The target is a DUF302 domain-containing protein from Bacteroidota.

Target sequence: MENDFLLPVTFQGKEREFPVRFLNYGYSSKLEVEIDGTKILFEPDEERNWRALISYEDLVANKNISRELLEAVAGVIEEITK

Starting antibody Fv, with heavy (HC) and light (LC) chains each numbered sequentially: VH: QVQLQESGPGLVAPSQSLSITCTVSGFLLKISRINWVRQPPGKGLEWLGMIRVLGRTSYNSALKSRLSISKDNSKSQVFLKMNSLHTDDTARYYCARSNYRNKIYWGQGTTLTVSS VL: DIVLTQSPASLSASVGETVTITCRASGNIDNNLAWYQQKQGKSPQLLVYYSSNRADGVPSRFSGSGSGTQYSLKINSLQPEDFGSYYCQHHDPYSLTFGGGTKLEIK

In silico complex, binder last:
Amino acid sequence: MENDFLLPVTFQGKEREFPVRFLNYGYSSKLEVEIDGTKILFEPDEERNWRALISYEDLVANKNISRELLEAVAGVIEEITK
Amino acid sequence: QVQLQESGPGLVAPSQSLSITCTVSGFLLKISRINWVRQPPGKGLEWLGMIRVLGRTSYNSALKSRLSISKDNSKSQVFLKMNSLHTDDTARYYCARSNYRNKIYWGQGTTLTVSS
Amino acid sequence: DIVLTQSPASLSASVGETVTITCRASGNIDNNLAWYQQKQGKSPQLLVYYSSNRADGVPSRFSGSGSGTQYSLKINSLQPEDFGSYYCQHHDPYSLTFGGGTKLEIK
């Protein structure tokens, strides 16, 4: 079964689609989201809230990737996974 | 294995509406991109529209006013509806899963004839 | 919206010949172009994706090339099973576009 898809996210009034891939078999569920060529992992917490796994240094280095954008992406992930 | 199967009425009179169902298996419809494509006899492939994650749709602009695509994730079904049929709408209708790497997985297609 | 102009619309050739089909895009598509073969009465079958990558099981006599707005499918040493229709196809974020098709017939 293919594990890649395009996630539609509306951010600041504009829709973008991000390639997403399911990762990990049997240990934990993670999603790899590609934003402007950068691959960012997302994982759920025990309450099924999703968050990006990105360091502060990586966030600063990727000027087109804001905390607000990552929160929007996580929100759509939560909507499709509930 | 990825499978898509179209089911439709076969014959419809002009001015009436078309409804075709695509039943899928071997992949999760909820996160998939499904296209509708038609092919008139002896002619080329024409994209009609698509339905994406969260039920978002896009349509061929020339046909948009007559088309509606919807899905039911729990039944693994995608629906194409087309209003105000003309004899020119006679074609084989395909549903097809696409991914962002430009690969398409086709159903067998179902033939629609629009005739009095 | 990208428009694909495919040529020729029809082509007659003999077994053993080499043929080339072209597809021109109305704007740069960055190698996001696929080629499909369709036998009469069958669904289209993928031959080439991302301009030049042969799909699994496709004979090496099929090759794709091109970049930018100009793309080609070459079929070396035609076999009887190669006669049929060929389509180029481009994937935009919210649409699919097909070329007008090339009918390849035996001479």

All structures and effects described here are computer predictions, not measurements, and real binding may differ.

## HC 54 and 97, LC 93

The variant with HC L54Y, HC R97W and LC P93H is predicted to be strongly affinity-lowering. Originally, HC Leu54 rests against target Glu79 and Ile80, HC Arg97 forms a salt bridge with target Glu2, and LC Pro93 grazes target Glu17. The variant cannot be placed reliably, so no single swap can be blamed.

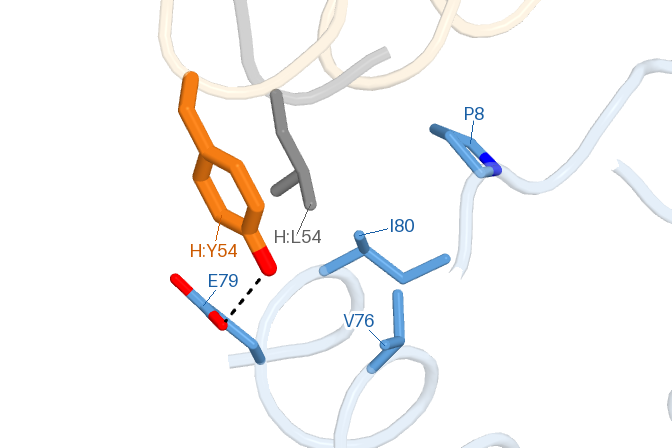
HC L54Y near target Pro8, Val76, Glu79 and Ile80, with the old side chain gray, the new one orange and the target blue. In every panel, a dashed line is a polar contact in that particular model; the text goes by what most predictions agree on, which may be fewer bonds.

## HC 100, LC 93

For HC Y100S with LC P93I, the computed verdict is stabilizing for binding. HC Tyr100 lies across target Asp4, Leu6 and Pro19; the smaller serine hydrogen-bonds to Asp4 and fits against Phe5 and Leu6. LC Ile93 makes fuller contact than proline, reaching target Glu15 and Glu17. Either swap could help, and both are carried forward.

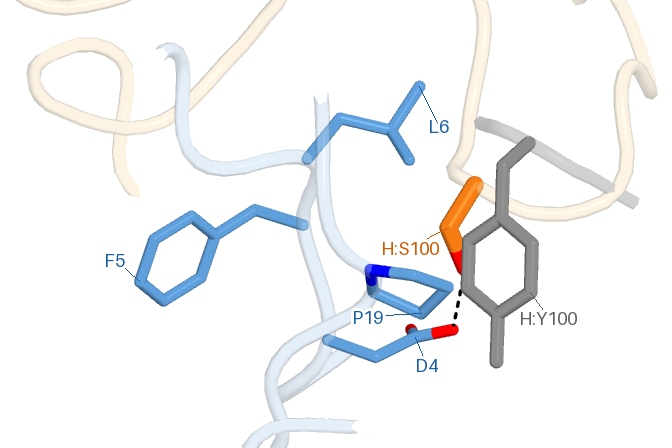
HC Y100S beside target Asp4, Phe5, Leu6 and Pro19.

## HC 52

For HC R52L, predicted binding is lower. Arginine bridges target Glu15 and Glu17, whereas leucine only brushes Pro8. Contacts gained elsewhere apparently cannot make up for removing a positive charge from this acidic patch.

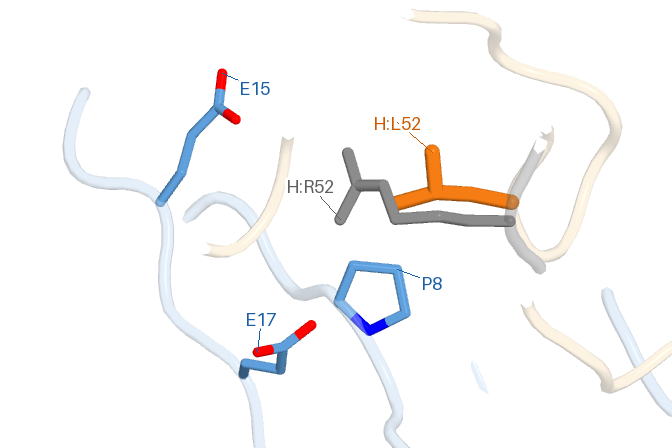
HC R52L with target Pro8, Glu15 and Glu17.

## HC 54

HC L54S is expected to make the antibody much less potent at binding than the best design so far. Leucine's contacts with target Glu79 and Ile80 give way to an uncertain pose. Serine is probably too small and polar to cover this part of the target helix.

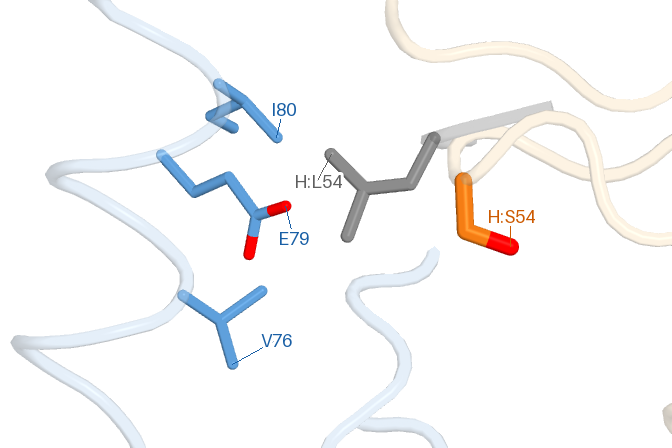
HC L54S, overlaid on the earlier pose, near target Val76, Glu79 and Ile80.

## HC 28, 30 and 105

The variant with HC L28Y, K30R and Y105F is modelled as affinity-preserving. HC Tyr28 improves contact with target Met1, but HC Arg30 loses lysine's hydrogen bond to the target Ile80 backbone. HC Phe105 lacks the hydroxyl that bonded to target Glu2, which gains contacts from HC Val2 and Gly26. Gains and losses may cancel, and the swaps are not kept.

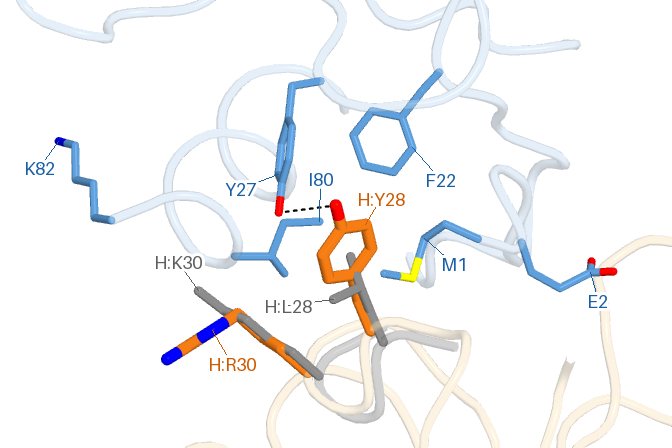
HC K30R and L28Y with target Met1, Glu2, Phe22, Tyr27, Ile80 and Lys82.

## HC 31, 52 and 56

HC I31F, R52Y and R56S together are predicted to destabilize binding severely. They enlarge the residue touching target Phe5 and Phe22 and remove two arginines serving target Glu15, one of which also pairs with Glu17. Crowding or lost charge could be responsible, but no dependable pose emerges to tell them apart.

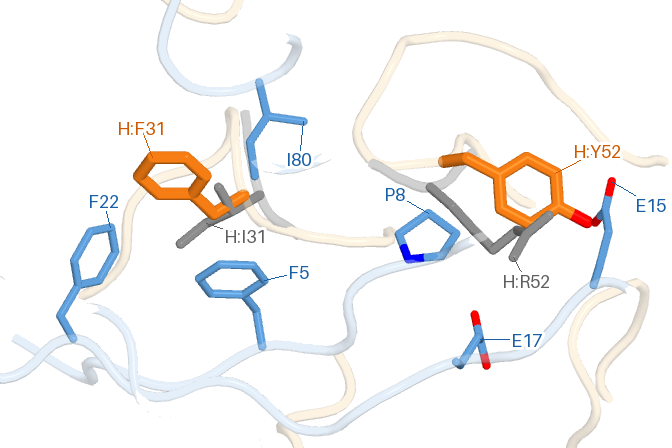
HC I31F and R52Y among target Phe5, Pro8, Glu15, Glu17, Phe22 and Ile80.

## HC 52

With HC R52G, computed binding is lower. Glycine offers no lasting contact in place of the salt bridges to target Glu15 and Glu17. As with leucine, leaving these carboxylates without a partner here seems costly.

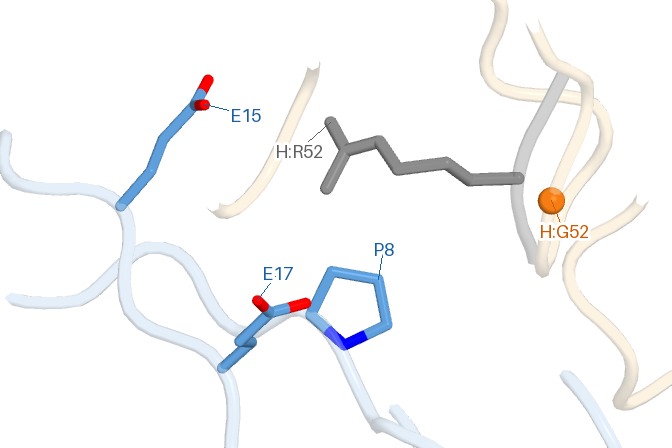
HC R52G with target Pro8, Glu15 and Glu17.

## HC 31

HC I31P is expected to make the antibody a more potent binder. Proline keeps isoleucine's contact with target Phe5 but gives up Phe22. Meanwhile HC Val2 and Gly26 engage target Glu2, and HC Val53 reaches target Ile80, though HC Arg97 and Ser100 lose some packing. Proline's restricted backbone may settle CDR-H1 into a useful shape. The swap is carried forward.

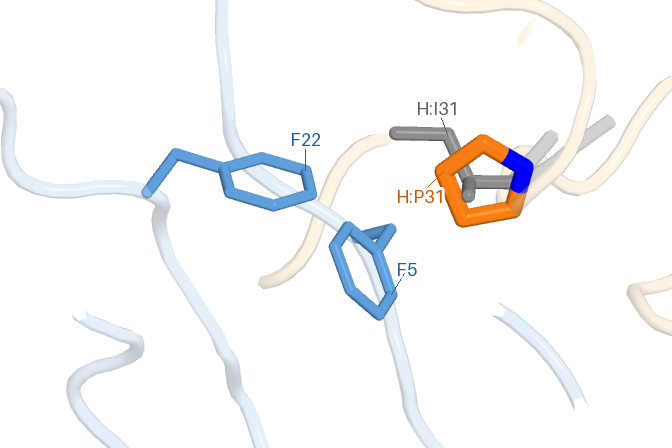
HC I31P beside target Phe5 and Phe22.

## HC 98, LC 55

The variant with HC S98A and LC A55E is predicted to preserve affinity. Neither position has a consistent target contact before or after, which fits the outcome. Neither swap is adopted here.

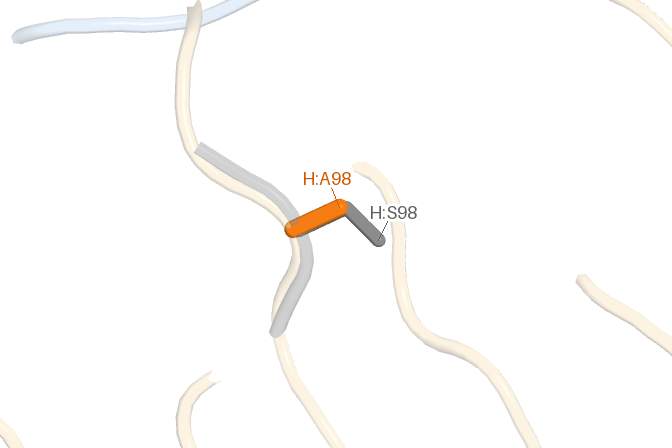
HC S98A, with no target residue close enough to draw.

## HC 27, 33 and 52

For HC F27K, R33H and R52Y, the computed verdict is strongly destabilizing. The swaps remove an aromatic ring lying against target Glu2 and two arginines paired with target Glu17. The new pose is unreliable, but stripping that much charge from the acidic strand is a plausible cause.

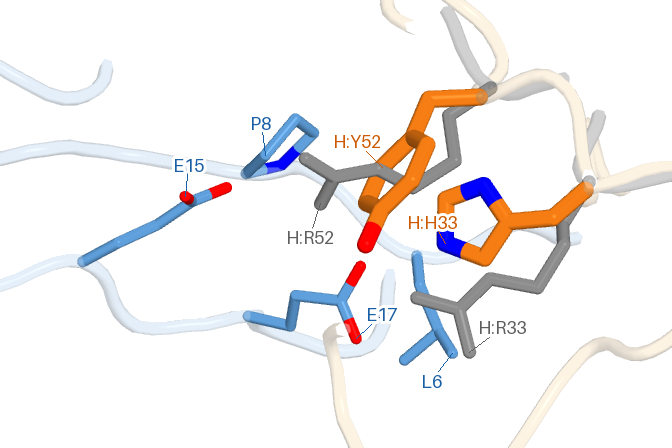
HC R52Y and R33H, overlaid on the earlier pose, with target Leu6, Pro8, Glu15 and Glu17.

## HC 58 and 102, LC 55

For HC S58G, HC N102R and LC A55E, predicted binding is higher. HC Asn102 only skims target Leu6; arginine lies against it and extends to form a salt bridge with Glu17, although HC Arg56 loses its bridge to target Glu15. The other two positions make no lasting target contact, so HC Arg102 is the likeliest contributor, though it is not tested alone. All three swaps are carried forward.

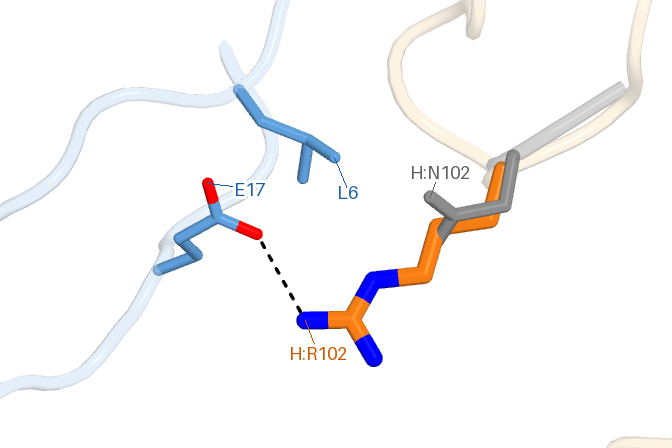
HC N102R with target Leu6 and Glu17.

## HC 56 and 100

HC R56I with S100W is expected to leave the antibody less potent at binding than the best design so far. Position 56 loses only a marginal contact with target Pro8. Tryptophan spreads onto target Val20 and Arg21 but loses serine's side-chain hydrogen bond to Asp4, and HC Arg97 releases that residue's backbone. The added surface apparently does not compensate.

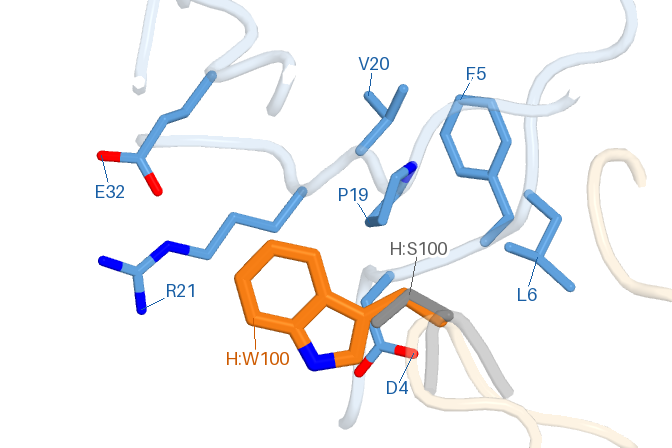
HC S100W among target Asp4, Phe5, Leu6, Pro19, Val20, Arg21 and Glu32.

## HC 56 and 100

The variant with HC R56P and S100G is modelled as affinity-lowering. Glycine retains the backbone hydrogen bond to target Asp4 but loses the side-chain bond and the snug fit against Asp4, Phe5 and Pro19. HC Pro56 makes no lasting target contact and may share the blame.

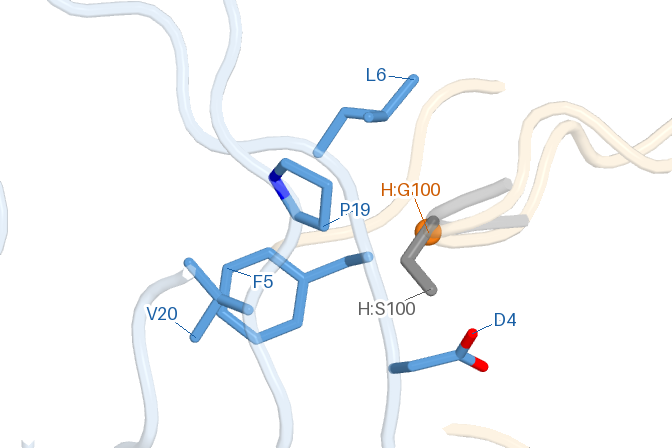
HC S100G with target Asp4, Phe5, Leu6, Pro19 and Val20.

## HC 101, LC 93

HC R101F with LC I93R is predicted to destabilize binding severely. HC Arg101 by now lies against target Pro19 and pairs with Glu34; phenylalanine does neither and only grazes Asp4. LC Arg93 hydrogen-bonds to the target Glu15 backbone but drops isoleucine's contacts with Arg16 and Glu17. Both changes could contribute.

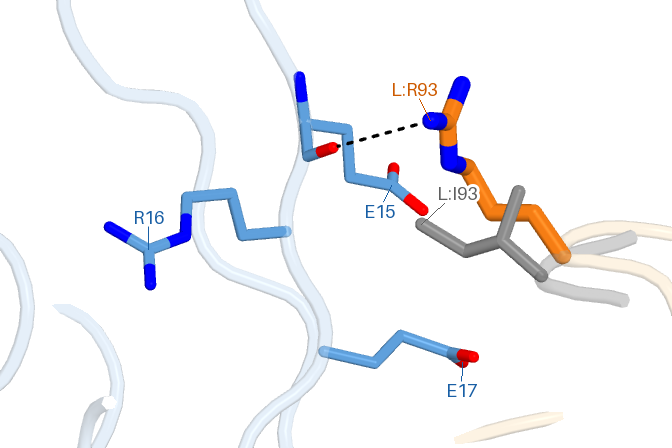
LC I93R beside target Glu15, Arg16 and Glu17.

## HC 52 and 98, LC 32

With HC R52Y, HC S98V and LC N32A, computed binding holds steady. Tyrosine trades arginine's salt bridges for hydrogen bonds to target Glu17 and the Leu6 backbone, while lying against Leu6 and Pro8. HC Arg56 regains target Glu15 and HC Arg102 is now present, which may make the lost charge tolerable. The other two swaps have little or no target contact, and none is kept.

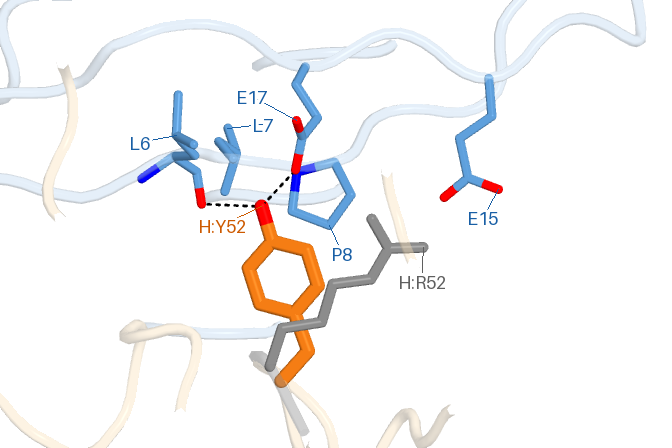
HC R52Y with target Leu6, Leu7, Pro8, Glu15 and Glu17.

## HC 100

HC S100I is expected to make the antibody a far less potent binder. Isoleucine keeps serine's packing and adds target Leu6, but both hydrogen bonds to Asp4 disappear. HC Arg97 and Arg101 also lose their salt bridges to target Asp4 and Glu34, respectively. This lone swap suggests that serine's small size and hydroxyl support the loop's wider polar network.

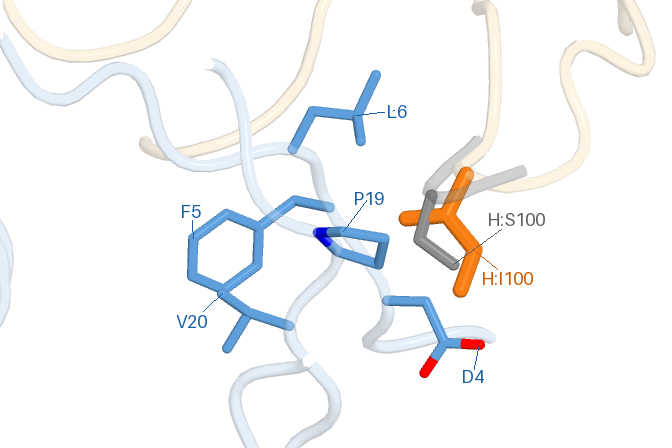
HC S100I with target Asp4, Phe5, Leu6, Pro19 and Val20.

## HC 27, 97 and 99

The variant with HC F27I, R97K and N99A is predicted to lower affinity sharply. HC Ile27 still touches target Glu2, and HC Ala99 sheds only marginal contacts. HC Lys97 keeps the bridge to target Glu2 and the bond to the Asp4 backbone, but loses arginine's Asp4 salt bridge. HC Leu54, Arg101 and Arg102 also lose contacts. Arginine's broader charged group may matter, but that swap is not isolated.

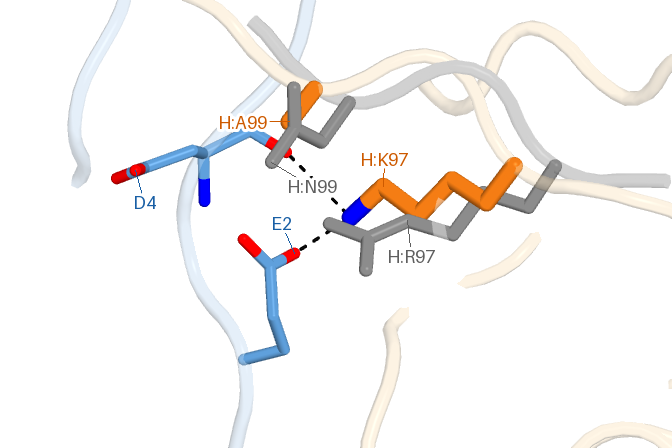
HC R97K and N99A near target Glu2 and Asp4.

## HC 33

For HC R33K, the computed verdict is neutral for binding. Arginine at this stage only brushes target Glu17, while lysine forms a salt bridge with it. That may add little because HC Arg52 and Arg102 already pair with the same glutamate. The swap is not kept.

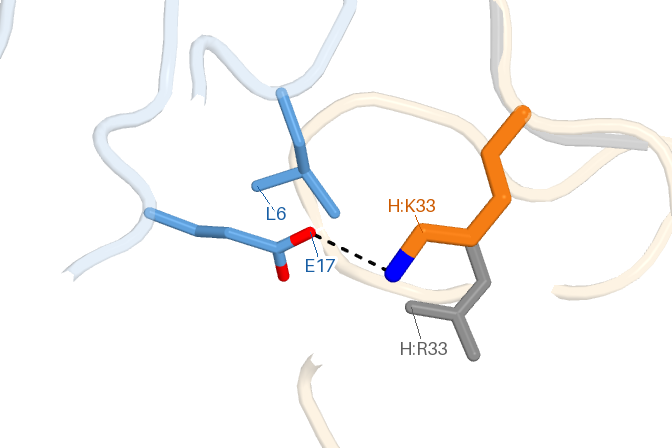
HC R33K with target Leu6 and Glu17.

## The final design

The best design overall carries HC I31P, S58G, Y100S and N102R with LC A55E and P93I. It is predicted to bind far better than the start, with a confidently modelled interface.

Final sequence: VH: QVQLQESGPGLVAPSQSLSITCTVSGFLLKPSRINWVRQPPGKGLEWLGMIRVLGRTGYNSALKSRLSISKDNSKSQVFLKMNSLHTDDTARYYCARSNSRRKIYWGQGTTLTVSS VL: DIVLTQSPASLSASVGETVTITCRASGNIDNNLAWYQQKQGKSPQLLVYYSSNREDGVPSRFSGSGSGTQYSLKINSLQPEDFGSYYCQHHDIYSLTFGGGTKLEIK

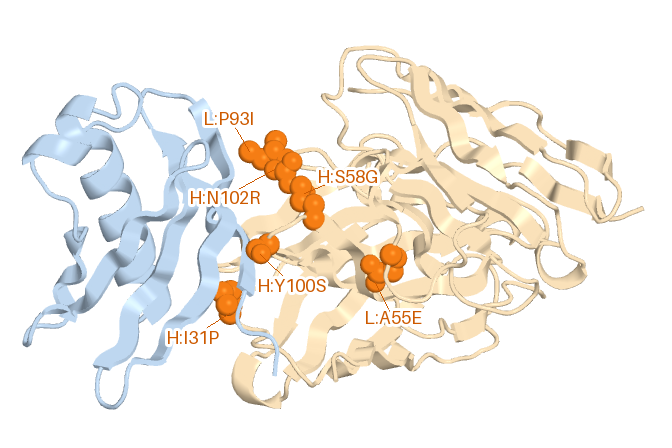
The final complex, with the target pale blue, the antibody pale orange and side chains that differ from the start as orange spheres.

## What this target wants

The predictions favor positive charges matched to the target's acidic residues: HC Arg97 for Glu2 and Asp4, HC Arg52 for Glu15 and Glu17, HC Arg102 for Glu17, and HC Arg101 for Glu34. Tyrosine at HC 52 is tolerated in one combination, while leucine and glycine fare worse.

They also favor a small hydrogen-bonding serine at HC 100 against target Asp4, proline at HC 31 against target Phe5, and leucine at HC 54 against target Glu79 and Ile80. LC Ile93 and Tyr94 cover the target strand around Glu15, though the isoleucine's contribution is never isolated.

The predictions argue against bulk or a missing side chain at HC 100, a small polar residue at HC 54, and removing several arginines at once. Extra contact seems a poor trade when it costs the hydrogen bonds and salt bridges around target Asp4.